The target is the cellobiose-specific IIB component of a bacterial phosphotransferase system (PTS), from the Terrabacteria group. The binding site is a patch of loops and neighbouring helices, and the binder is an antibody Fv.

Target sequence: MKLLLACAAGMSTSILVKKINDAALDEGIEIAVQAVPVTEALEIGNAWDVVLLGPQVAFKLKQFQETLNVPVAVIPSMDYARGDGEAVLEFAHEMYNDSK

Starting design: VH: EVKLEESGGGLVQPGGSLKLSCAASGFTFSAYWMSWVRQTPDKRLELVAATLPDTDVTYYPDSVKGRFTISRDRAKNTLYLQMSSLKSEDTAMYYCTRDDDDIYVPFAYWGQGTLVTVSA VL: DIVMTQSQKFMSTSVGDRVTVTCKASQNIGNFVAWYQQKPGQSPKGLIYSASKRYSGVPDRFIGSGSGTDFTLTISNVQSGDLAEYFCQQDLILPLTFGAGTKLELK

Modelled complex:
């Protein structure tokens, strides 16, 4: 599964990316995870399996869903704030499986 | 034609509560980003609540988080702002807003506003 | 939060003039800037989005430009109906934030 995170400029999401990768390793799931600024995510999102928006860019959800051909949703704000890599991985994996 | 009409403003004491309403017409109510933007007496504009279309996702800035609650009543096509623990700095004109889904701008349509005054 | 700074609170002009309103962002926001017009006793009205694109019905004499941190709204051939307050706003990230406004006044 290829997971793209769209985040606010200047926000650090590297910790969340690491925690998602750690959770995937623990569960034996192959994943590619990258976090990019929201502007780049809109341009490249169709090359990914699932796109997740950080809560600070949540207002762009409709634009992403109408522009991209892959599942798009907003990361639950509590999971984002806690850096809960397991919760975010599960959320993304459910979206991926439901899209098939 | 998109129409947004705010109501429920008035004079309230510090610590009090007030519920604002925005009657909406001319569009499918649940399909749009909707928000409350306030303008303080010094003319500064501030987003104070927003709700995403077709989800329960909401947004509040730190200045009002825990005190303000945005909600929709789809049966009445009405957006609400429940305000509690009101402070003098909450004195403002409160505007209901809707996005534009063709050009993707968040504050495309504005009501006429309703005045909230918080004074002892 | 991204701070949007409009350094001039007031600008004096005459009908027929060209005037430029400036706005500076506290960080790089690309082209994610909107401009609003507010006439006395009215709600704000959208003029410009994406730094340079006009809302439907906005005359060509309203010209938005800039990218990154420095943005301008230029009004050519100022008309009496353009005497209003102008606000910039960033729509890159929440909270969506506004400049403090620039009031355009007749000389």

Numbering is sequential along each chain. All structures and binding outcomes come from computer modelling rather than measurement.

Initially, target F59 contacts heavy-chain W33 and light-chain L94 and L96. Its neighbour K60 meets light-chain F32 and D91, while target K62, Q63 and E66 face the CDR-H3 loop.

## Trial 1

Substituting Q to V at light-chain position 27 is predicted to leave the complex essentially unchanged. Neither side chain at this CDR-L1 position keeps up a contact with the target, which probably explains the indifference. The starting design remains the running best.

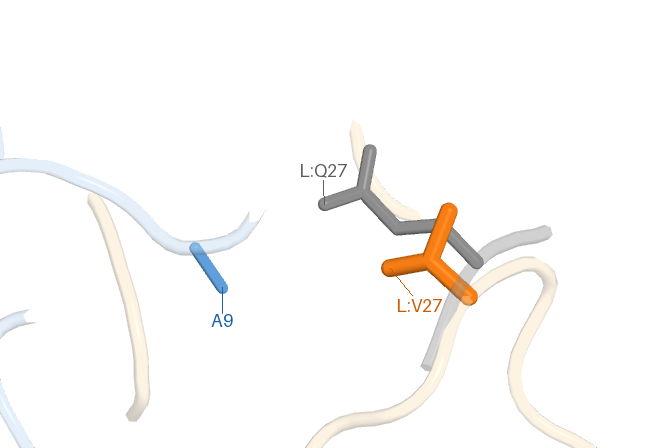
Light-chain Q to V at position 27 with target A9, showing the old side chain in gray, the new in orange and the target in blue. These views use one predicted model apiece and draw its polar contacts as dashes; only those that persist from model to model count as bonds in the text.

## Trial 2

The variant with W to F at heavy-chain position 33 is predicted to bind better than the running best. The smaller CDR-H1 ring still rests against target F59, and light-chain I93 gains a contact with target V57. Trimming the ring may let the surfaces settle together more closely. The substitution is carried forward.

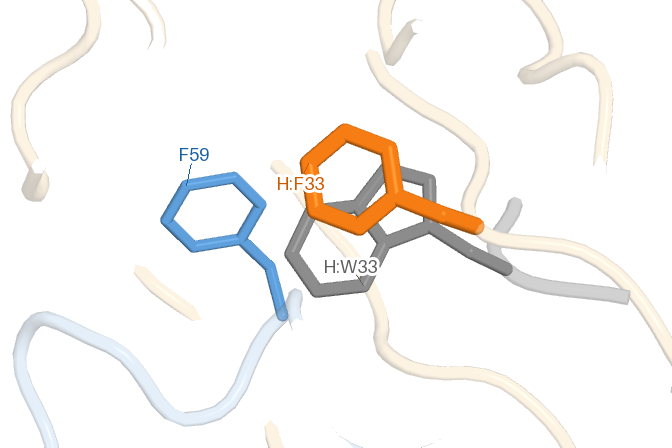
Heavy-chain W to F at position 33, with target F59.

## Trial 3

Changing D to Y at heavy-chain position 101 makes the predicted hold on the target far looser. The CDR-H3 aspartate lies against target K62 and forms a salt bridge with it, whereas the variant cannot be placed reliably. Tyrosine removes the charge, and its large ring may not fit here. Aspartate stays.

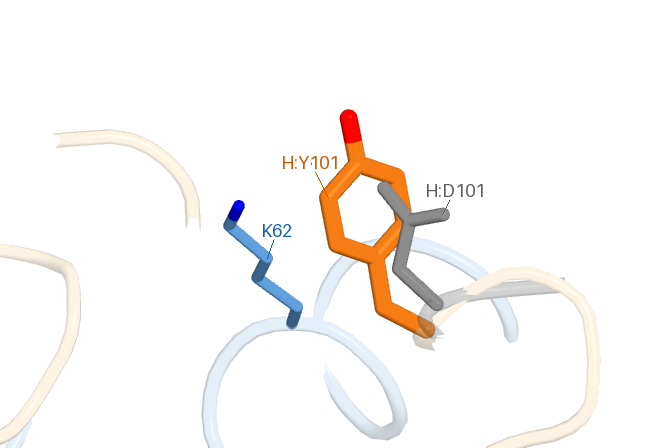
Heavy-chain D to Y at position 101, with target K62.

## Trial 4

With L to Y at heavy-chain position 52, and light-chain F to W at 32, D to I at 91 and L to Y at 94, predicted binding worsens greatly. In the running best, these residues contact target T39, Q56, A58, F59 and K60. The variant has no dependable binding geometry and is discarded. Three enlarged side chains may crowd the interface, but no single one can be blamed.

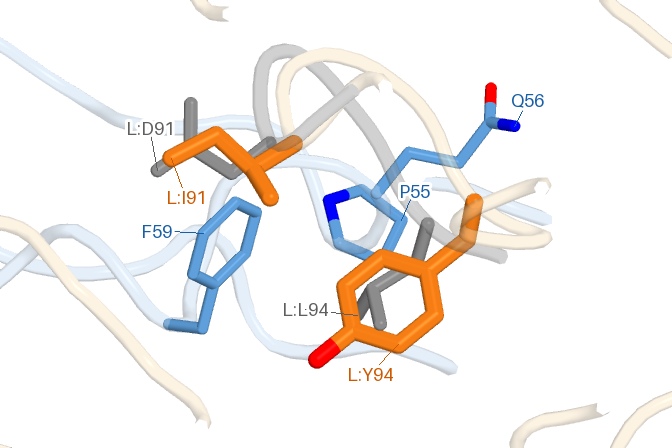
Light-chain L to Y at position 94 and D to I at 91, overlaid on the earlier pose, with target P55, Q56 and F59.

## Trial 5

Heavy-chain L to G at position 52 and D to N at 101, with light-chain D to K at 91 and I to L at 93, are predicted to destabilize the complex severely. The variant's placement is uncertain, and it is dropped. Glycine removes a side chain that meets target A58 and F59, while both aspartate substitutions make the binder more positive near target K60 and K62. Either effect could contribute.

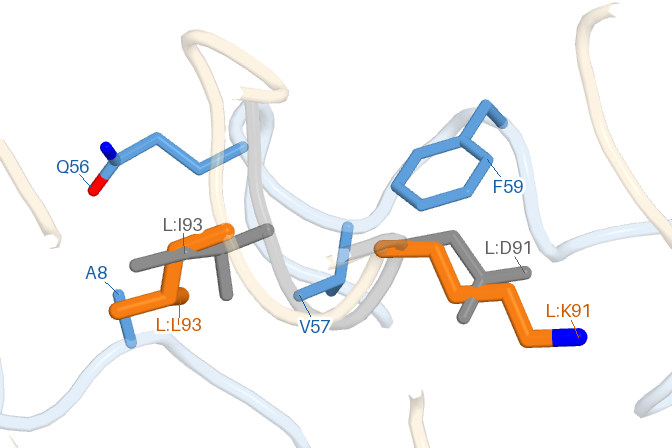
Light-chain I to L at position 93 and D to K at 91, overlaid on the earlier pose, with target A8, Q56, V57 and F59.

## Trial 6

The variant combining Y to E at heavy-chain position 104 with light-chain F to L at 32, L to I at 92 and I to A at 93 is predicted to bind far worse. No trustworthy arrangement emerges, and the running best stands. The original tyrosine hydrogen-bonds to target E66, which a glutamate might repel. Light-chain packing against target A8, V38, T39 and V57 may also suffer.

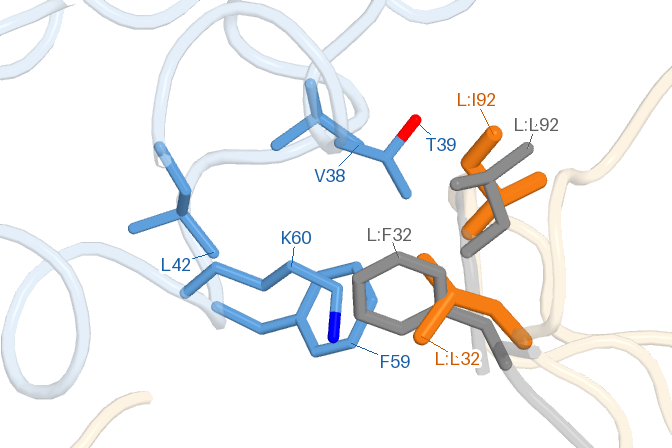
Light-chain L to I at position 92 and F to L at 32, with target V38, T39, L42, F59 and K60.

## Trial 7

Changing light-chain F to Y at position 32 and I to G at 93 loosens the predicted hold. Tyrosine keeps the contact with target T39 but loses that with K60. In CDR-L3, glycine only grazes target Q56, V57 and F59, where isoleucine sits against A8 and V57. Either loss could account for the decline, and neither substitution is kept.

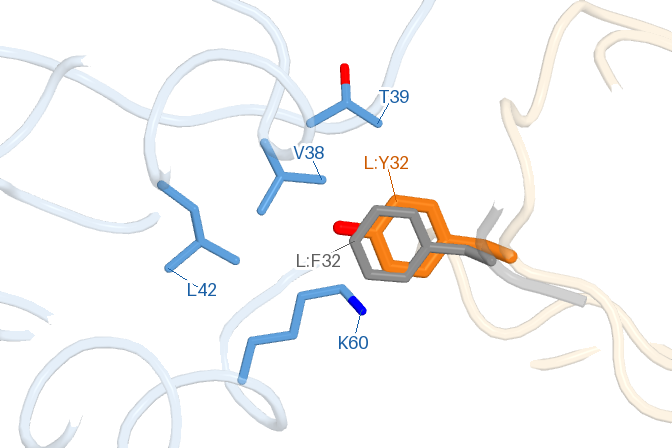
Light-chain F to Y at position 32, with target V38, T39, L42 and K60.

## Trial 8

With heavy-chain L to I at position 52 and Y to R at 104, predicted binding worsens. Isoleucine preserves the CDR-H2 contacts with target A58 and F59. Arginine still meets target Q63 but, despite its complementary charge, loses the hydrogen bond to E66. Heavy-chain D101 also lets go of target K62, and a new salt bridge between light-chain D91 and target K60 apparently fails to compensate. The pair is rejected.

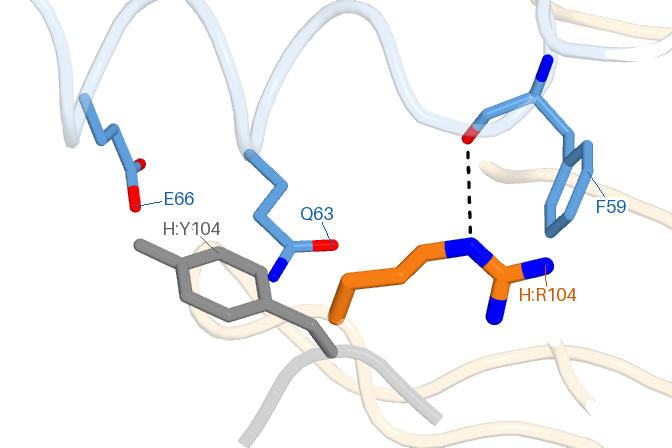
Heavy-chain Y to R at position 104, with target F59, Q63 and E66.

## Trial 9

Heavy-chain D to Q at position 101 and Y to T at 104, with light-chain F to H at 32 and L to D at 92, strongly destabilize the modelled complex. The new contacts cannot be read reliably. Threonine may be too short to reach target E66, and aspartate may be a poor replacement for leucine against the nonpolar target V38. None is retained.

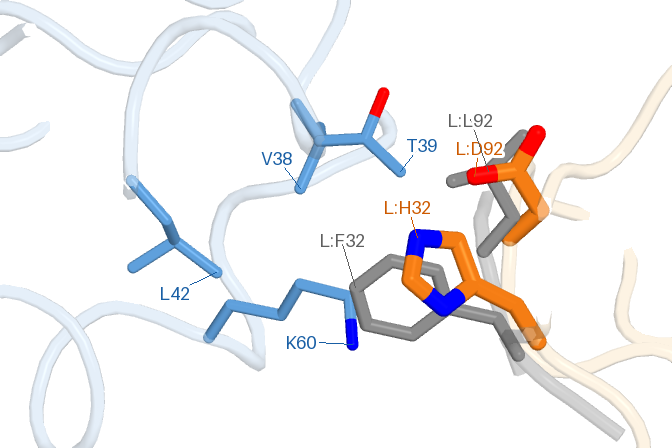
Light-chain F to H at position 32 and L to D at 92, overlaid on the earlier pose, with target V38, T39, L42 and K60.

## Trial 10

The variant with L to G at heavy-chain position 52 and L to F at light-chain position 92 is expected to bind worse than the running best. Glycine gives up the contacts with target A58 and F59. Phenylalanine still meets target V38, but light-chain I93 separates from target V57. Reduced nonpolar packing is a plausible cause, and the variant is set aside.

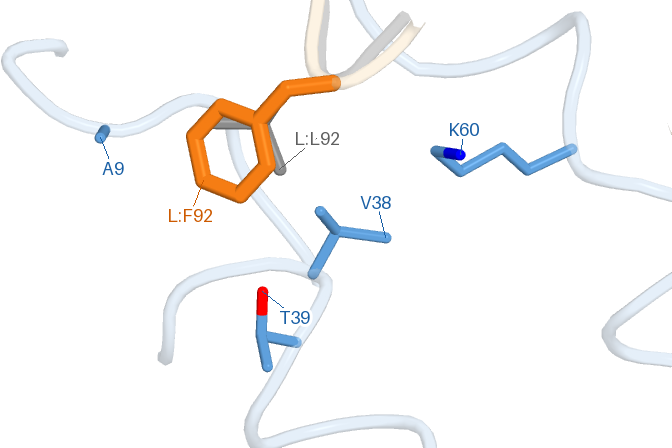
Light-chain L to F at position 92, with target A9, V38, T39 and K60.

## Trial 11

Changing L to Q at heavy-chain position 52 and L to W at light-chain position 92 leaves the computed hold far looser. The leucines cover target A58, F59 and V38, while the variant finds no convincing fit. Glutamine may be too polar for its surroundings, or tryptophan too large. Both leucines stay.

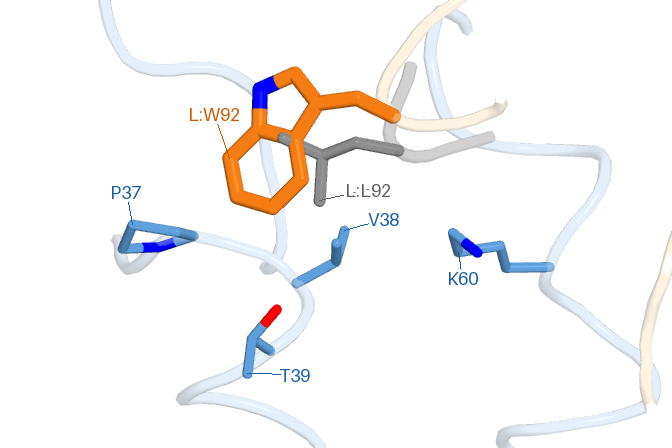
Light-chain L to W at position 92, with target P37, V38, T39 and K60.

## Trial 12

With light-chain F to H at position 32 and L to T at 94, predicted binding holds about steady. Histidine stays against target T39 and hydrogen-bonds to K60. Threonine retains leucine's backbone hydrogen bonds to target Q56 and its packing against Q56 and F59, adding a bond to the Q56 backbone.

Elsewhere, heavy-chain T55 reaches target V74, and the salt bridge to target K62 passes from heavy-chain D101 to D99. Light-chain L92 and I93 lose target V38 and V57, respectively. Gains and losses appear to cancel, and the running best is unchanged.

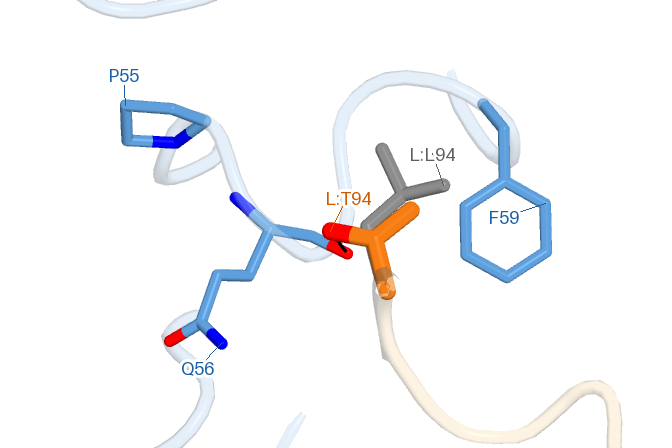
Light-chain L to T at position 94, with target P55, Q56 and F59.

## Trial 13

Substituting Y to G at heavy-chain position 104 is predicted to destabilize the complex greatly. Glycine removes the side chain that lies against target Q63 and bonds to E66, and the binder's position becomes uncertain. This isolated substitution suggests that tyrosine is an anchor, although glycine may also make CDR-H3 too flexible. Tyrosine is retained.

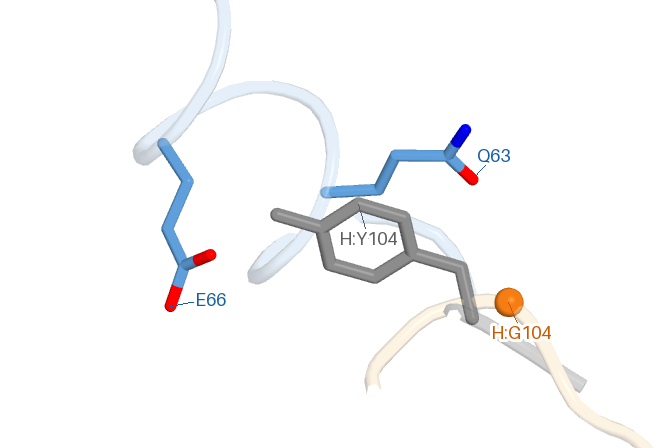
Heavy-chain Y to G at position 104, with target Q63 and E66.

## Trial 14

The variant with L to V at heavy-chain position 52 and F to D at light-chain position 32 is predicted to bind far better. Aspartate trades the ring's packing against target T39 and K60 for a salt bridge with K60. Valine maintains contact with target A58 and F59, while heavy-chain T55 gains target V74 and heavy-chain D56 hydrogen-bonds to the backbone and side chain of target S77.

Charge pairing and a closer approach of CDR-H2 may both help, but their contributions cannot be separated. This variant becomes the running best.

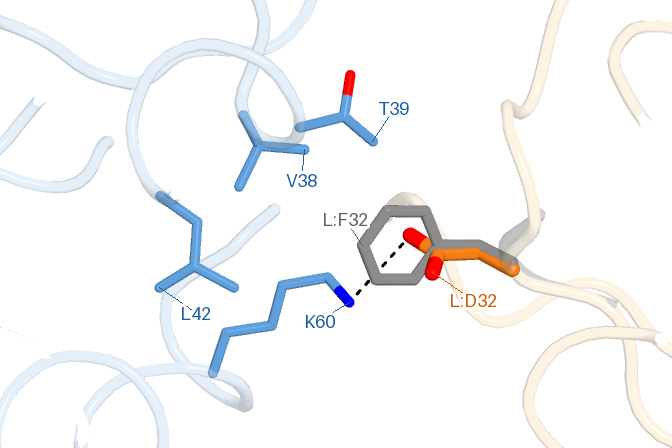
Light-chain F to D at position 32, with target V38, T39, L42 and K60.

## Trial 15

Changing heavy-chain T to E at position 58, D to G at 101 and F to L at 107, along with light-chain I to T at 29, tightens the predicted hold. Glycine surrenders the salt bridge and only brushes target K62. Heavy-chain positions 58 and 107 make no lasting target contact before or after, and light-chain T29 just skims target T39.

Heavy-chain D56 and P106 gain packing against target S77 and F59, respectively. The substituted residues' own contacts do not explain the improvement, which may come from loop adjustment. All four are carried forward.

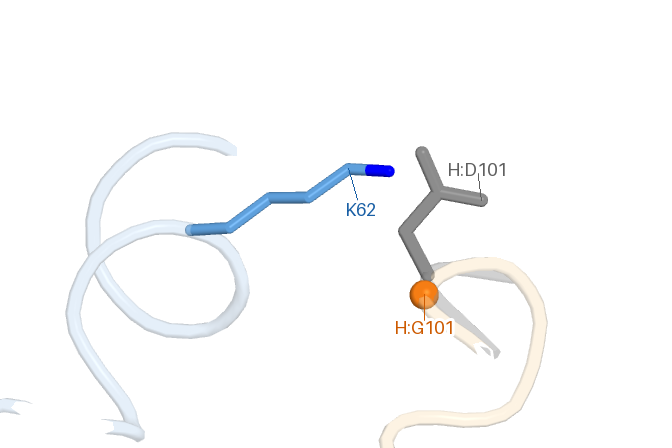
Heavy-chain D to G at position 101, with target K62.

## Trial 16

With Y to F at heavy-chain position 104 and I to M at light-chain position 93, predicted binding worsens. Phenylalanine still meets target Q63 but lacks the hydroxyl to bond with E66. Methionine keeps target A8 while exchanging V57 for Q56, and light-chain L92 loses a contact with target T39. The missing bond and the shifted packing could each matter. Neither substitution is adopted.

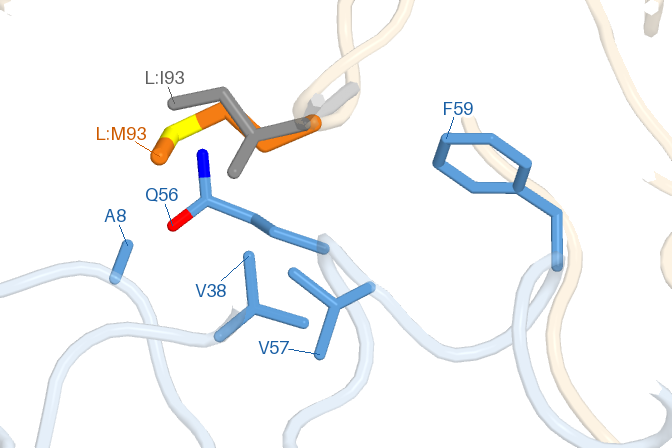
Light-chain I to M at position 93, with target A8, V38, Q56, V57 and F59.

## Final design

The overall best is the trial 15 design, which has a confidently modelled interface and is predicted to bind far better than the start. It carries heavy-chain F33, V52, E58, G101 and L107, and light-chain T29 and D32.

Final sequence: VH: EVKLEESGGGLVQPGGSLKLSCAASGFTFSAYFMSWVRQTPDKRLELVAATVPDTDVEYYPDSVKGRFTISRDRAKNTLYLQMSSLKSEDTAMYYCTRDDGDIYVPLAYWGQGTLVTVSA VL: DIVMTQSQKFMSTSVGDRVTVTCKASQNTGNDVAWYQQKPGQSPKGLIYSASKRYSGVPDRFIGSGSGTDFTLTISNVQSGDLAEYFCQQDLILPLTFGAGTKLELK

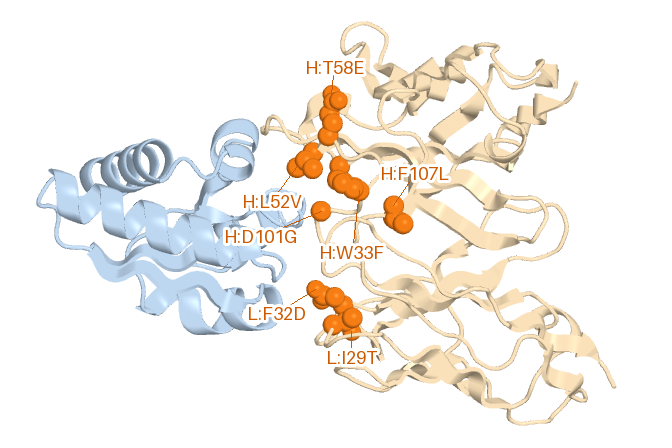
The final complex, with the target pale blue, the binder pale orange and side chains that differ from the start as orange spheres.

The predictions favor moderately sized nonpolar side chains around target F59, supplied by heavy-chain F33, V52 and P106 and light-chain L94 and L96. Light-chain position 94 also binds target Q56 through its backbone, and accepts threonine in one paired substitution. Aliphatic light-chain L92 and I93 extend the packing over target V38, T39, A8 and V57.

Around this core, the favored polar partners are light-chain D32 and the D91 backbone for target K60, heavy-chain D56 for target S77, and heavy-chain Y104 for target Q63 and E66. A salt bridge to target K62 appears dispensable.

The predictions argue against tyrosine at heavy-chain position 101 and against replacing heavy-chain Y104, since every variant that does so fares worse. Less certainly, because the substitutions come in groups, they disfavor glycine, glutamine or tyrosine at heavy-chain position 52, aromatic or acidic residues at light-chain position 92, and very small side chains at light-chain position 93.